# Side-chain changes in a nanobody against a NIPSNAP domain-containing protein

Target, a NIPSNAP domain-containing protein from Alphaproteobacteria: MLFERRCYTFKPGEIGRFWKYQERWNTPRHIPQLLARNVGYFETVAGPAEQVVMVYRYDSFEDWQSRFFSGIDEERTNYLVAGRALMLAQENMFLKVCPVDALNPVWGEGRDWLPGEPRFPVARSEAACLVEDVTDFRPGALPAYWNAFREYLAADERALRNLVGTFVAFVGQQHRVIQYHWSEDREAALAARDDLRRAPAWTRFTEQYRDNVVHSQTRLLRTARVAWMRNLFEPMMPPEGGNDVEPH

Starting nanobody (VHH): QLQLVESGGGLVQAGGSLRLSCTASGFAIIMGWFRQGPGKEREFVASIIWIVGTTYYADSVKGRFTISRDNAKNTLYLQMNSLKSEDTAVYYCAAVSGIWAVIFRRVDLIDYWGKGTRVTVSS

Computed backbone of the complex, before any changes:
């Protein structure tokens, strides 16, 4: 199972044009095949400004290539060129599941990202938020981190309560862990983070690895501005009967 | 910032062979080669989708040139066989790190360029 995180950084003031373009440009031939693998589409609220963050799930690198690169045509090219014109930077990161089985995501169709009974409402919520934590470790530090995490999961139910995904980067930047926590809105996200950080179990957990952290970055993410793209835990489903409207 | 360093250019007789190398300082989704002949615009030669290994070639080099990679060395290769005087050019290593790599044929969509290595084919 393969995951891809994409992050687009926009020219100042252009992120609104990106969202407007996504709303009007709903179906080049190959986009529905790609969007069927999207597990979340977000915009930064806090952290680095003017960013869109996306997460995709694929069966393999060949599945990723087939959905994204096969069938290159002029329509696909024009779509990609128009989006790129709004951007300062594009980053992608291939991710794999972590070595803690309870944290391995499932392919969600109205389910939680984690195995078991769904923990969260599955609605196309405008207010829902994710907290993304990106942590870079020294080489060789990850085995101790995973052992500490297993102890943390056993010690305090808060360790799992809002956690929806834990991933390891393995192409490009290495020794990087990415975690996502879900909340129903911004205020709930901040409250949950404060509650989690005040727990003795969290302090004990962080003491076991903090000296091995090279860099960390937190983002507060909200769901897409385009209603049909708010697909967290559900397949992305563009409106039925949508037209191929040429960009203007 | 991704850095690309080419090597392996030189003078060769028509019908001969050369192998170009390009070492990258980091990850790229697609890497490939462009060339610029005397008085011509920079043109696509070959590309490879790095992680999967799928290759693409310009019609003018298909069957004569082979693009390949070494993941361990983060190095791109261009094996050029049956060289013709028309292959005389500066050869540039090129890379894209974003998903816009689908259109590796267009110069204006390339994110990173090497400095180039000169190939001269004598008749």

The target site has a hydrophobic helical face (Phe61, Trp64, Phe68, Phe69, Leu80), with polar groups nearby at Arg6, Arg84, Gln90 and Asn92. All three binder CDRs reach it. Numbering is sequential along each chain, not Kabat or IMGT. Every structure and binding outcome here is a computer prediction rather than a measurement.

Each trial mutates the best design so far, called the parent sequence.

## 1. S97G, W100G, V102A

In the binder's CDR3, Ser97 grazes target Gln90 and Asn92, Trp100 lies against target Leu80 and Arg84 and hydrogen-bonds to Gln90, and Val102 meets target Phe68, Phe69 and Ile72.

Judged against the parent sequence, the variant's predicted hold is looser, and no reliable pose emerges. All three side chains shrink, so lost packing is a likely cause.

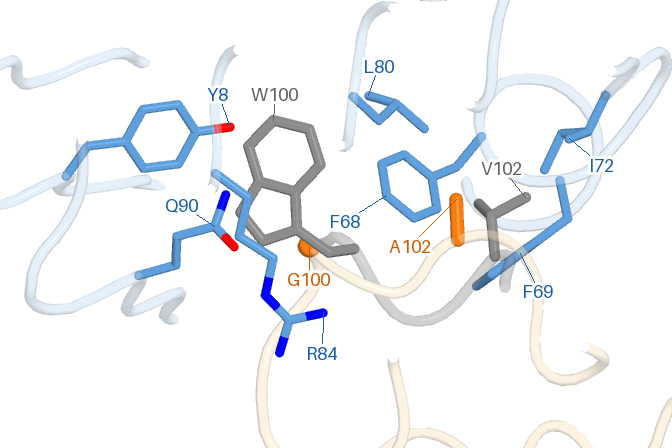
W100G and V102A near target Phe68, Leu80 and Gln90, with old side chains gray, new ones orange and target residues blue. The close-ups each come from a single predicted structure, whose polar contacts are dashed; a bond that most other predictions lack is treated as absent in the text.

## 2. F27L, D111E

Binder Phe27, in CDR1, covers target Phe94, Val171 and Gly172. Binder Asp111, in CDR3, forms a salt bridge with target Arg84.

The modelled interaction loses strength against the parent sequence, and its geometry is uncertain. Leucine may cover less than the ring, or glutamate's extra length may misplace the charge.

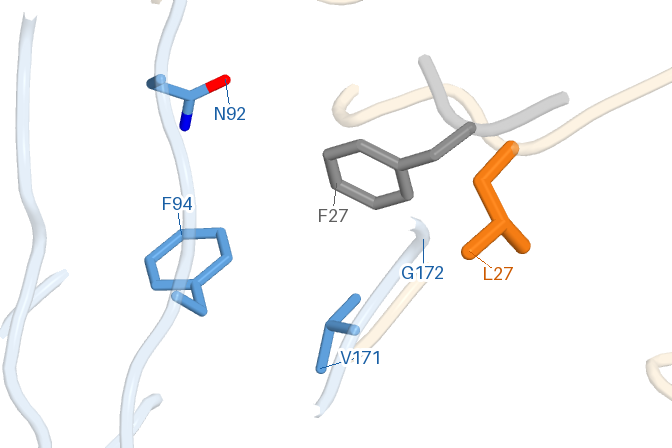
F27L beside target Phe94, Val171 and Gly172.

## 3. G98Y, I99E, I103V

In CDR3, Gly98 has no stable contact, Ile99 rests on target Arg6 and Phe68, and Ile103 touches target Thr77.

These mutations presumably make the binder inferior to the parent sequence. Without a dependable pose the cause is open, though tyrosine may not fit where glycine does.

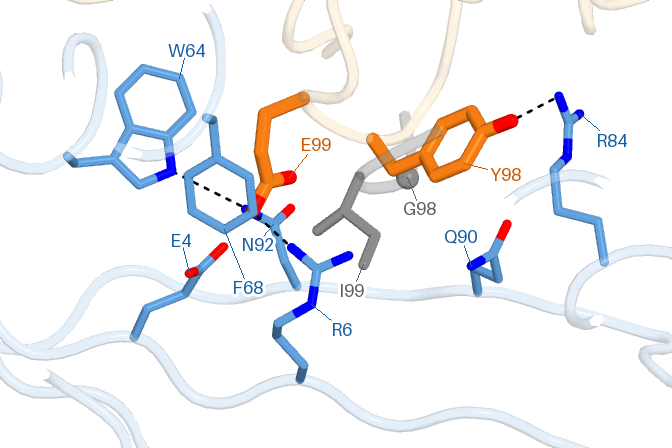
I99E and G98Y near target Arg6, Phe68 and Asn92.

## 4. I49L, I110L

Binder Ile49, at the start of CDR2, sits against target Trp64, Gln65 and Phe69, while binder Ile110 only brushes target Arg84.

The prediction reads as probably a worse binder, with no settled placement. Both swaps preserve size and hydrophobicity, which suggests that branching matters at one position or both.

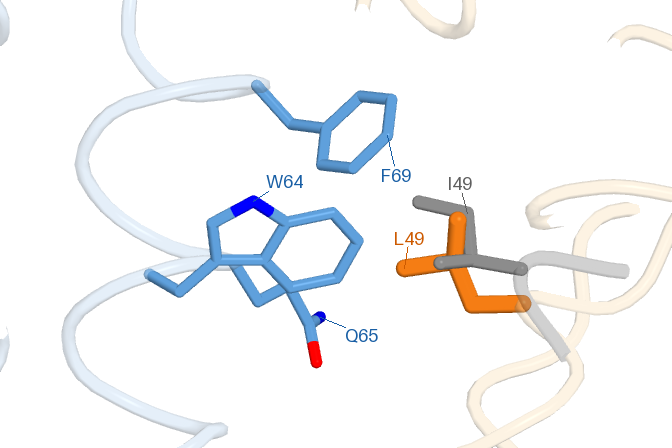
I49L beside target Trp64, Gln65 and Phe69.

## 5. I99D, I103L, D111W

Binder Ile99 touches target Arg6 and Phe68, Ile103 meets target Thr77, and Asp111 pairs with target Arg84.

With these mutations, the predicted complex is tighter, and the variant becomes the parent sequence.

Asp99 forms a salt bridge with target Arg6 and a hydrogen bond to Tyr8, plausibly satisfying groups that isoleucine cannot. Leu103 adds target Leu80, and Trp111 trades its salt bridge for packing on target Arg84 and Met87 through Gln90. The binder's Gly98 backbone now bonds to target Asn92, and Trp100 moves its hydrogen bond to the target's Leu80 backbone. No single mutation can take the credit.

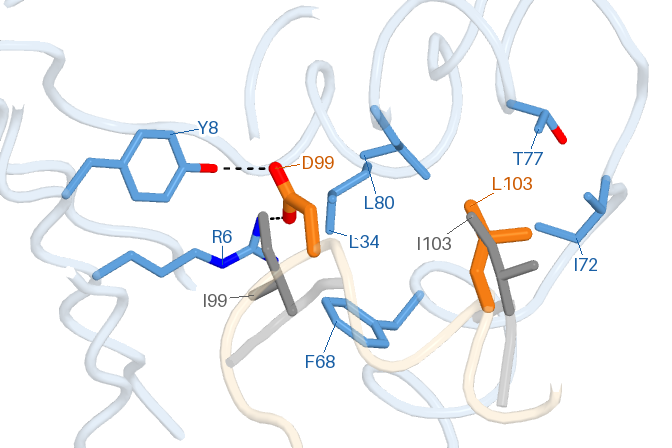
I99D and I103L near target Arg6, Tyr8, Thr77 and Leu80.

## 6. D99P, W111D

Binder Asp99 engages target Arg6 and Tyr8, and Trp111 spreads over the target patch around Met87.

The variant underperforms the parent sequence in the prediction. The pose shifts, with Pro99 against target Arg6, Trp64, Phe68 and Phe69, and Asp111 paired with target Arg84. The backbone-mediated hydrogen bonds of binder Gly98 and Trp100 disappear, so the rearrangement may cost more than it returns.

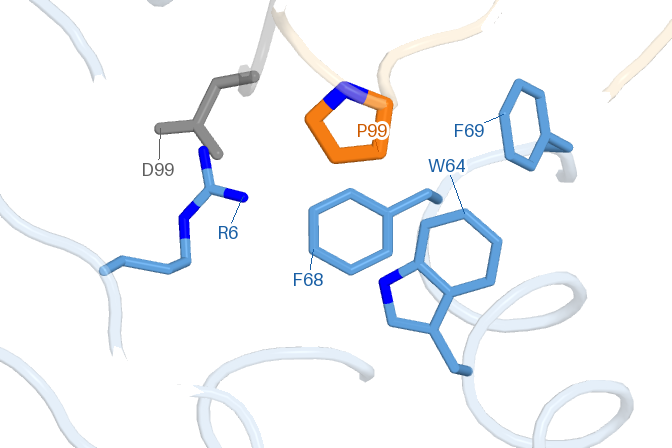
D99P near target Arg6, Trp64 and Phe68, with the old binder laid onto the new pose.

## 7. T54S, W100F, W111D

Binder Thr54, in CDR2, skims target Gln65. Trp100 and Trp111 both touch target Arg84, Met87 and Gln90, and Trp100 also bonds to the target's Leu80 backbone.

The computed hold is looser than that of the parent sequence, and the pose is unresolved. Phenylalanine lacks tryptophan's NH donor, one possible contributor among three changes.

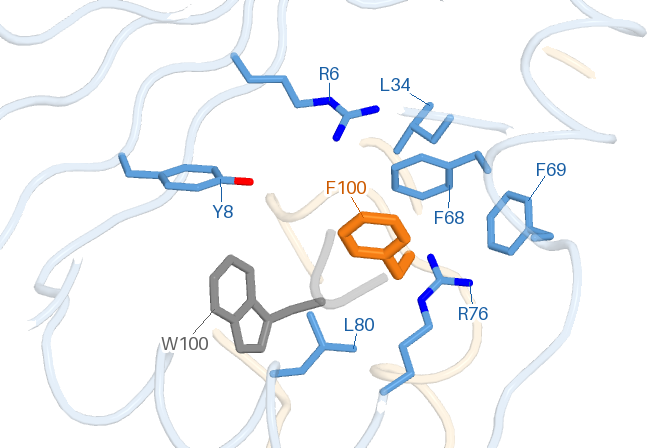
W100F near target Tyr8, Phe68 and Leu80, with the variant laid onto the earlier pose.

## 8. D99P, V102L

Binder Asp99 bonds to target Arg6 and Tyr8, while Val102 nestles among target Phe68, Phe69, Ile72 and Arg76.

The predicted interaction gains strength over the parent sequence, and both mutations carry forward.

Pro99 now leans on target Leu80, and Leu102 keeps valine's partners except Phe68. These contacts do not explain the gain, although proline might help by stiffening the loop.

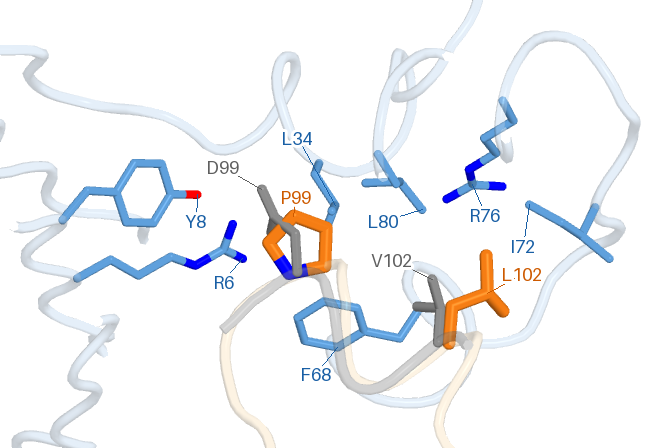
V102L and D99P near target Arg6, Ile72, Arg76 and Leu80.

## 9. I30V, L102I, W111D

Binder Ile30, in CDR1, makes no lasting contact. Leu102 touches target Phe69, Ile72 and Arg76, and Trp111 covers the target's Met87 patch.

For binding, the variant is expected to be superior, and it becomes the parent sequence.

Val30 reaches target Phe69, Ile102 adds target Phe68 and Leu80, and Asp111 bonds to target Arg84 and Gln90. This design differs from the trial 6 variant only at binder positions 30 and 102, so its advantage there lies in one or both, probably through better hydrophobic fit.

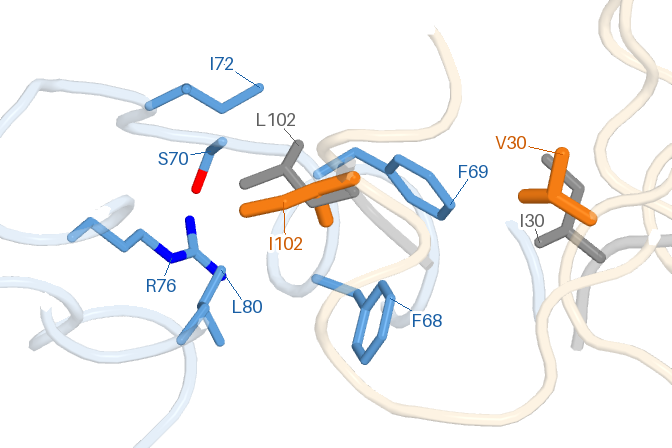
L102I and I30V near target Phe68, Phe69, Ile72 and Leu80.

## 10. W100D, L103V, D111N

Binder Trp100 lies on target Arg84, Met87 and Gln90, and Leu103 on target Ile72, Thr77 and Leu80. Asp111 holds target Arg84 and Gln90.

By the prediction, this is probably a far worse binder, and it has no credible pose. Replacing a large ring with a charge, shortening a leucine and neutralizing a salt bridge could each contribute.

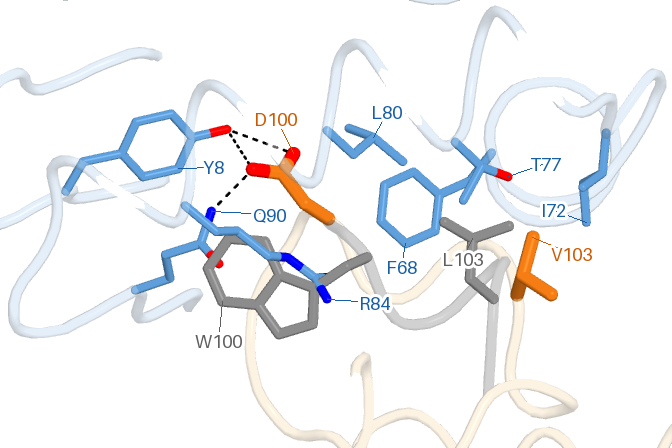
W100D and L103V near target Thr77, Leu80, Arg84 and Gln90.

## 11. I51P, A101P

In CDR2, Ile51 contacts target Phe61, Trp64 and Val171. In CDR3, Ala101 lightly touches target Phe68 and Phe69.

When both prolines are introduced, the modelled complex is much weaker and its arrangement unclear. Proline removes a backbone NH and restricts torsion angles, so either loop may be distorted.

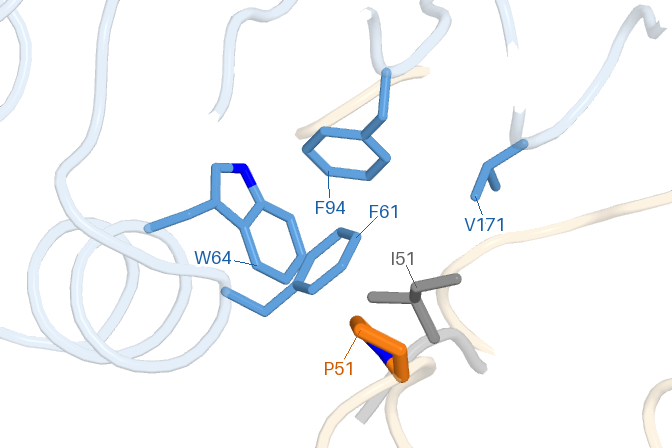
I51P beside target Phe61, Trp64 and Val171.

## 12. I29L, T54S, L109F

Ile29 in CDR1 meets target Trp64, Phe68 and Asn92, Thr54 hydrogen-bonds to target Gln65, and Leu109 in CDR3 touches target Val81.

The variant is predicted to underperform the parent sequence.

Leu29 exchanges target Phe68 for Phe94, Ser54 keeps the hydrogen bond, and Phe109 adds target Arg84. However, binder Pro99 and Ile102 both lose target Leu80, so extra contact at the edge may come at the center's expense.

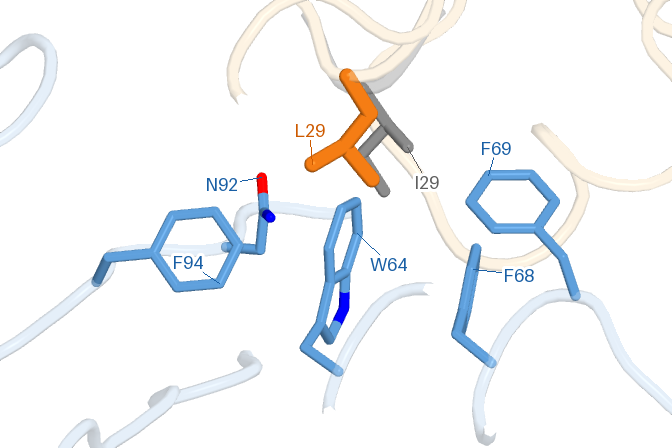
I29L among target Trp64, Phe68, Asn92 and Phe94.

## 13. P99D, I110Q

Binder Pro99 rests on target Tyr8 and Leu80, and the Ile110 backbone hydrogen-bonds to target Arg84.

Judged against the parent sequence, the predicted hold is firmer, and both mutations are kept.

Asp99 retains proline's packing partners while adding a salt bridge to target Arg6, a hydrogen bond to Tyr8 and a backbone bond to Gln90. Binder Gly98 again bonds to target Asn92. Gln110 only grazes target Arg84, so Asp99 is the likelier contributor, though it is not tested alone.

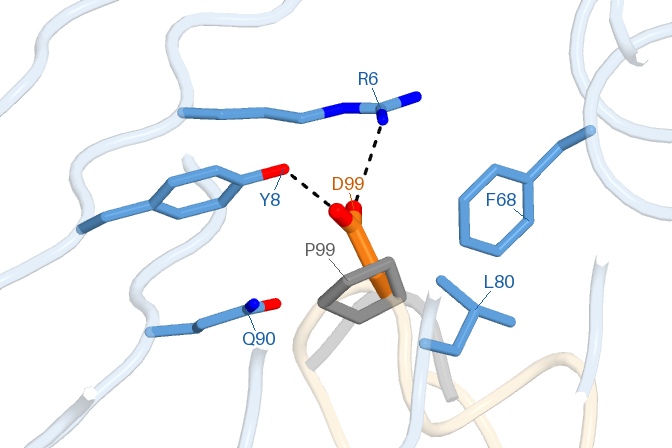
P99D near target Arg6, Tyr8, Leu80 and Gln90.

## 14. G98K, L109V

Both binder residues make backbone hydrogen bonds, Gly98 to target Asn92 and Leu109 to target Arg84, against which it also packs.

The computed interaction loses a great deal of strength, and no trustworthy pose results. As with tyrosine in trial 3, a large side chain at position 98 may crowd the loop, but L109V could also be responsible.

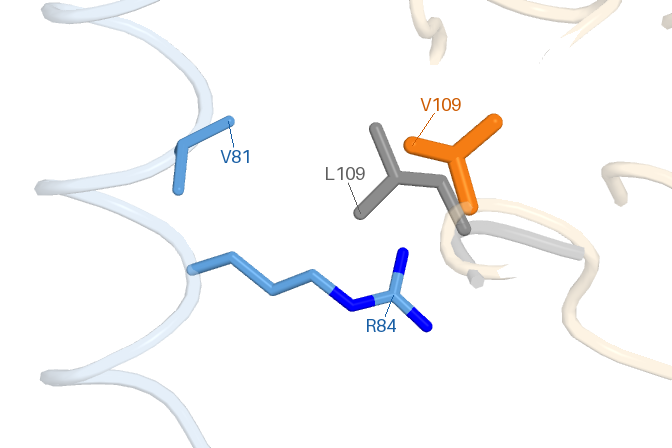
L109V beside target Val81 and Arg84, with the variant laid onto the earlier pose.

## What the target wants from a binder

The best design overall comes from trial 13: QLQLVESGGGLVQAGGSLRLSCTASGFAIVMGWFRQGPGKEREFVASIIWIVGTTYYADSVKGRFTISRDNAKNTLYLQMNSLKSEDTAVYYCAAVSGDWAILFRRVDLQDYWGKGTRVTVSS

It carries I30V, I99D, V102I, I103L and I110Q and is predicted to bind far better than the start, with moderate confidence in the modelled interface.

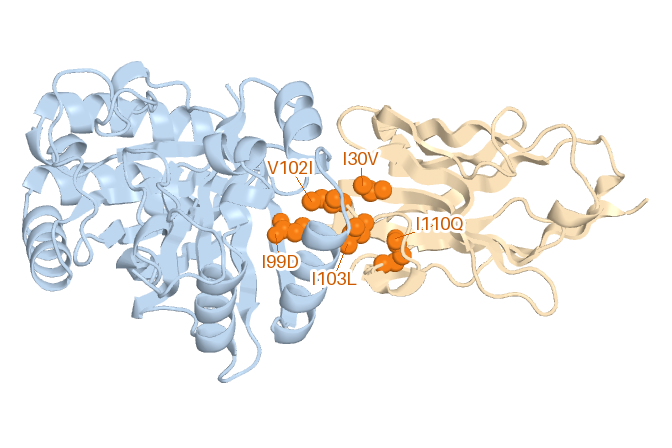
The whole final complex, with the target pale blue, the binder pale orange and side chains that differ from the start as orange spheres.

The predictions favor hydrophobic coverage of the target's aromatic residues by binder Phe27, Ile29, Val30, Ile49 and Ile51. In CDR3, they favor a large ring at Trp100 and branched aliphatic side chains at Ile102 and Leu103, all gathered around target Leu80.

They also favor matched polar groups: binder Asp99 facing target Arg6 and Tyr8, Thr54 facing target Gln65, and the Gly98 backbone facing target Asn92. Binder Asp111 pairs with target Arg84, although tryptophan at 111 and proline at 99 also appear in improved designs.

The predictions disfavor variants that put bulk at binder position 98, replace Trp100, shorten 103 to valine, or place prolines at 51 and 101. Each of these changes comes with other mutations, so its individual cost remains an inference.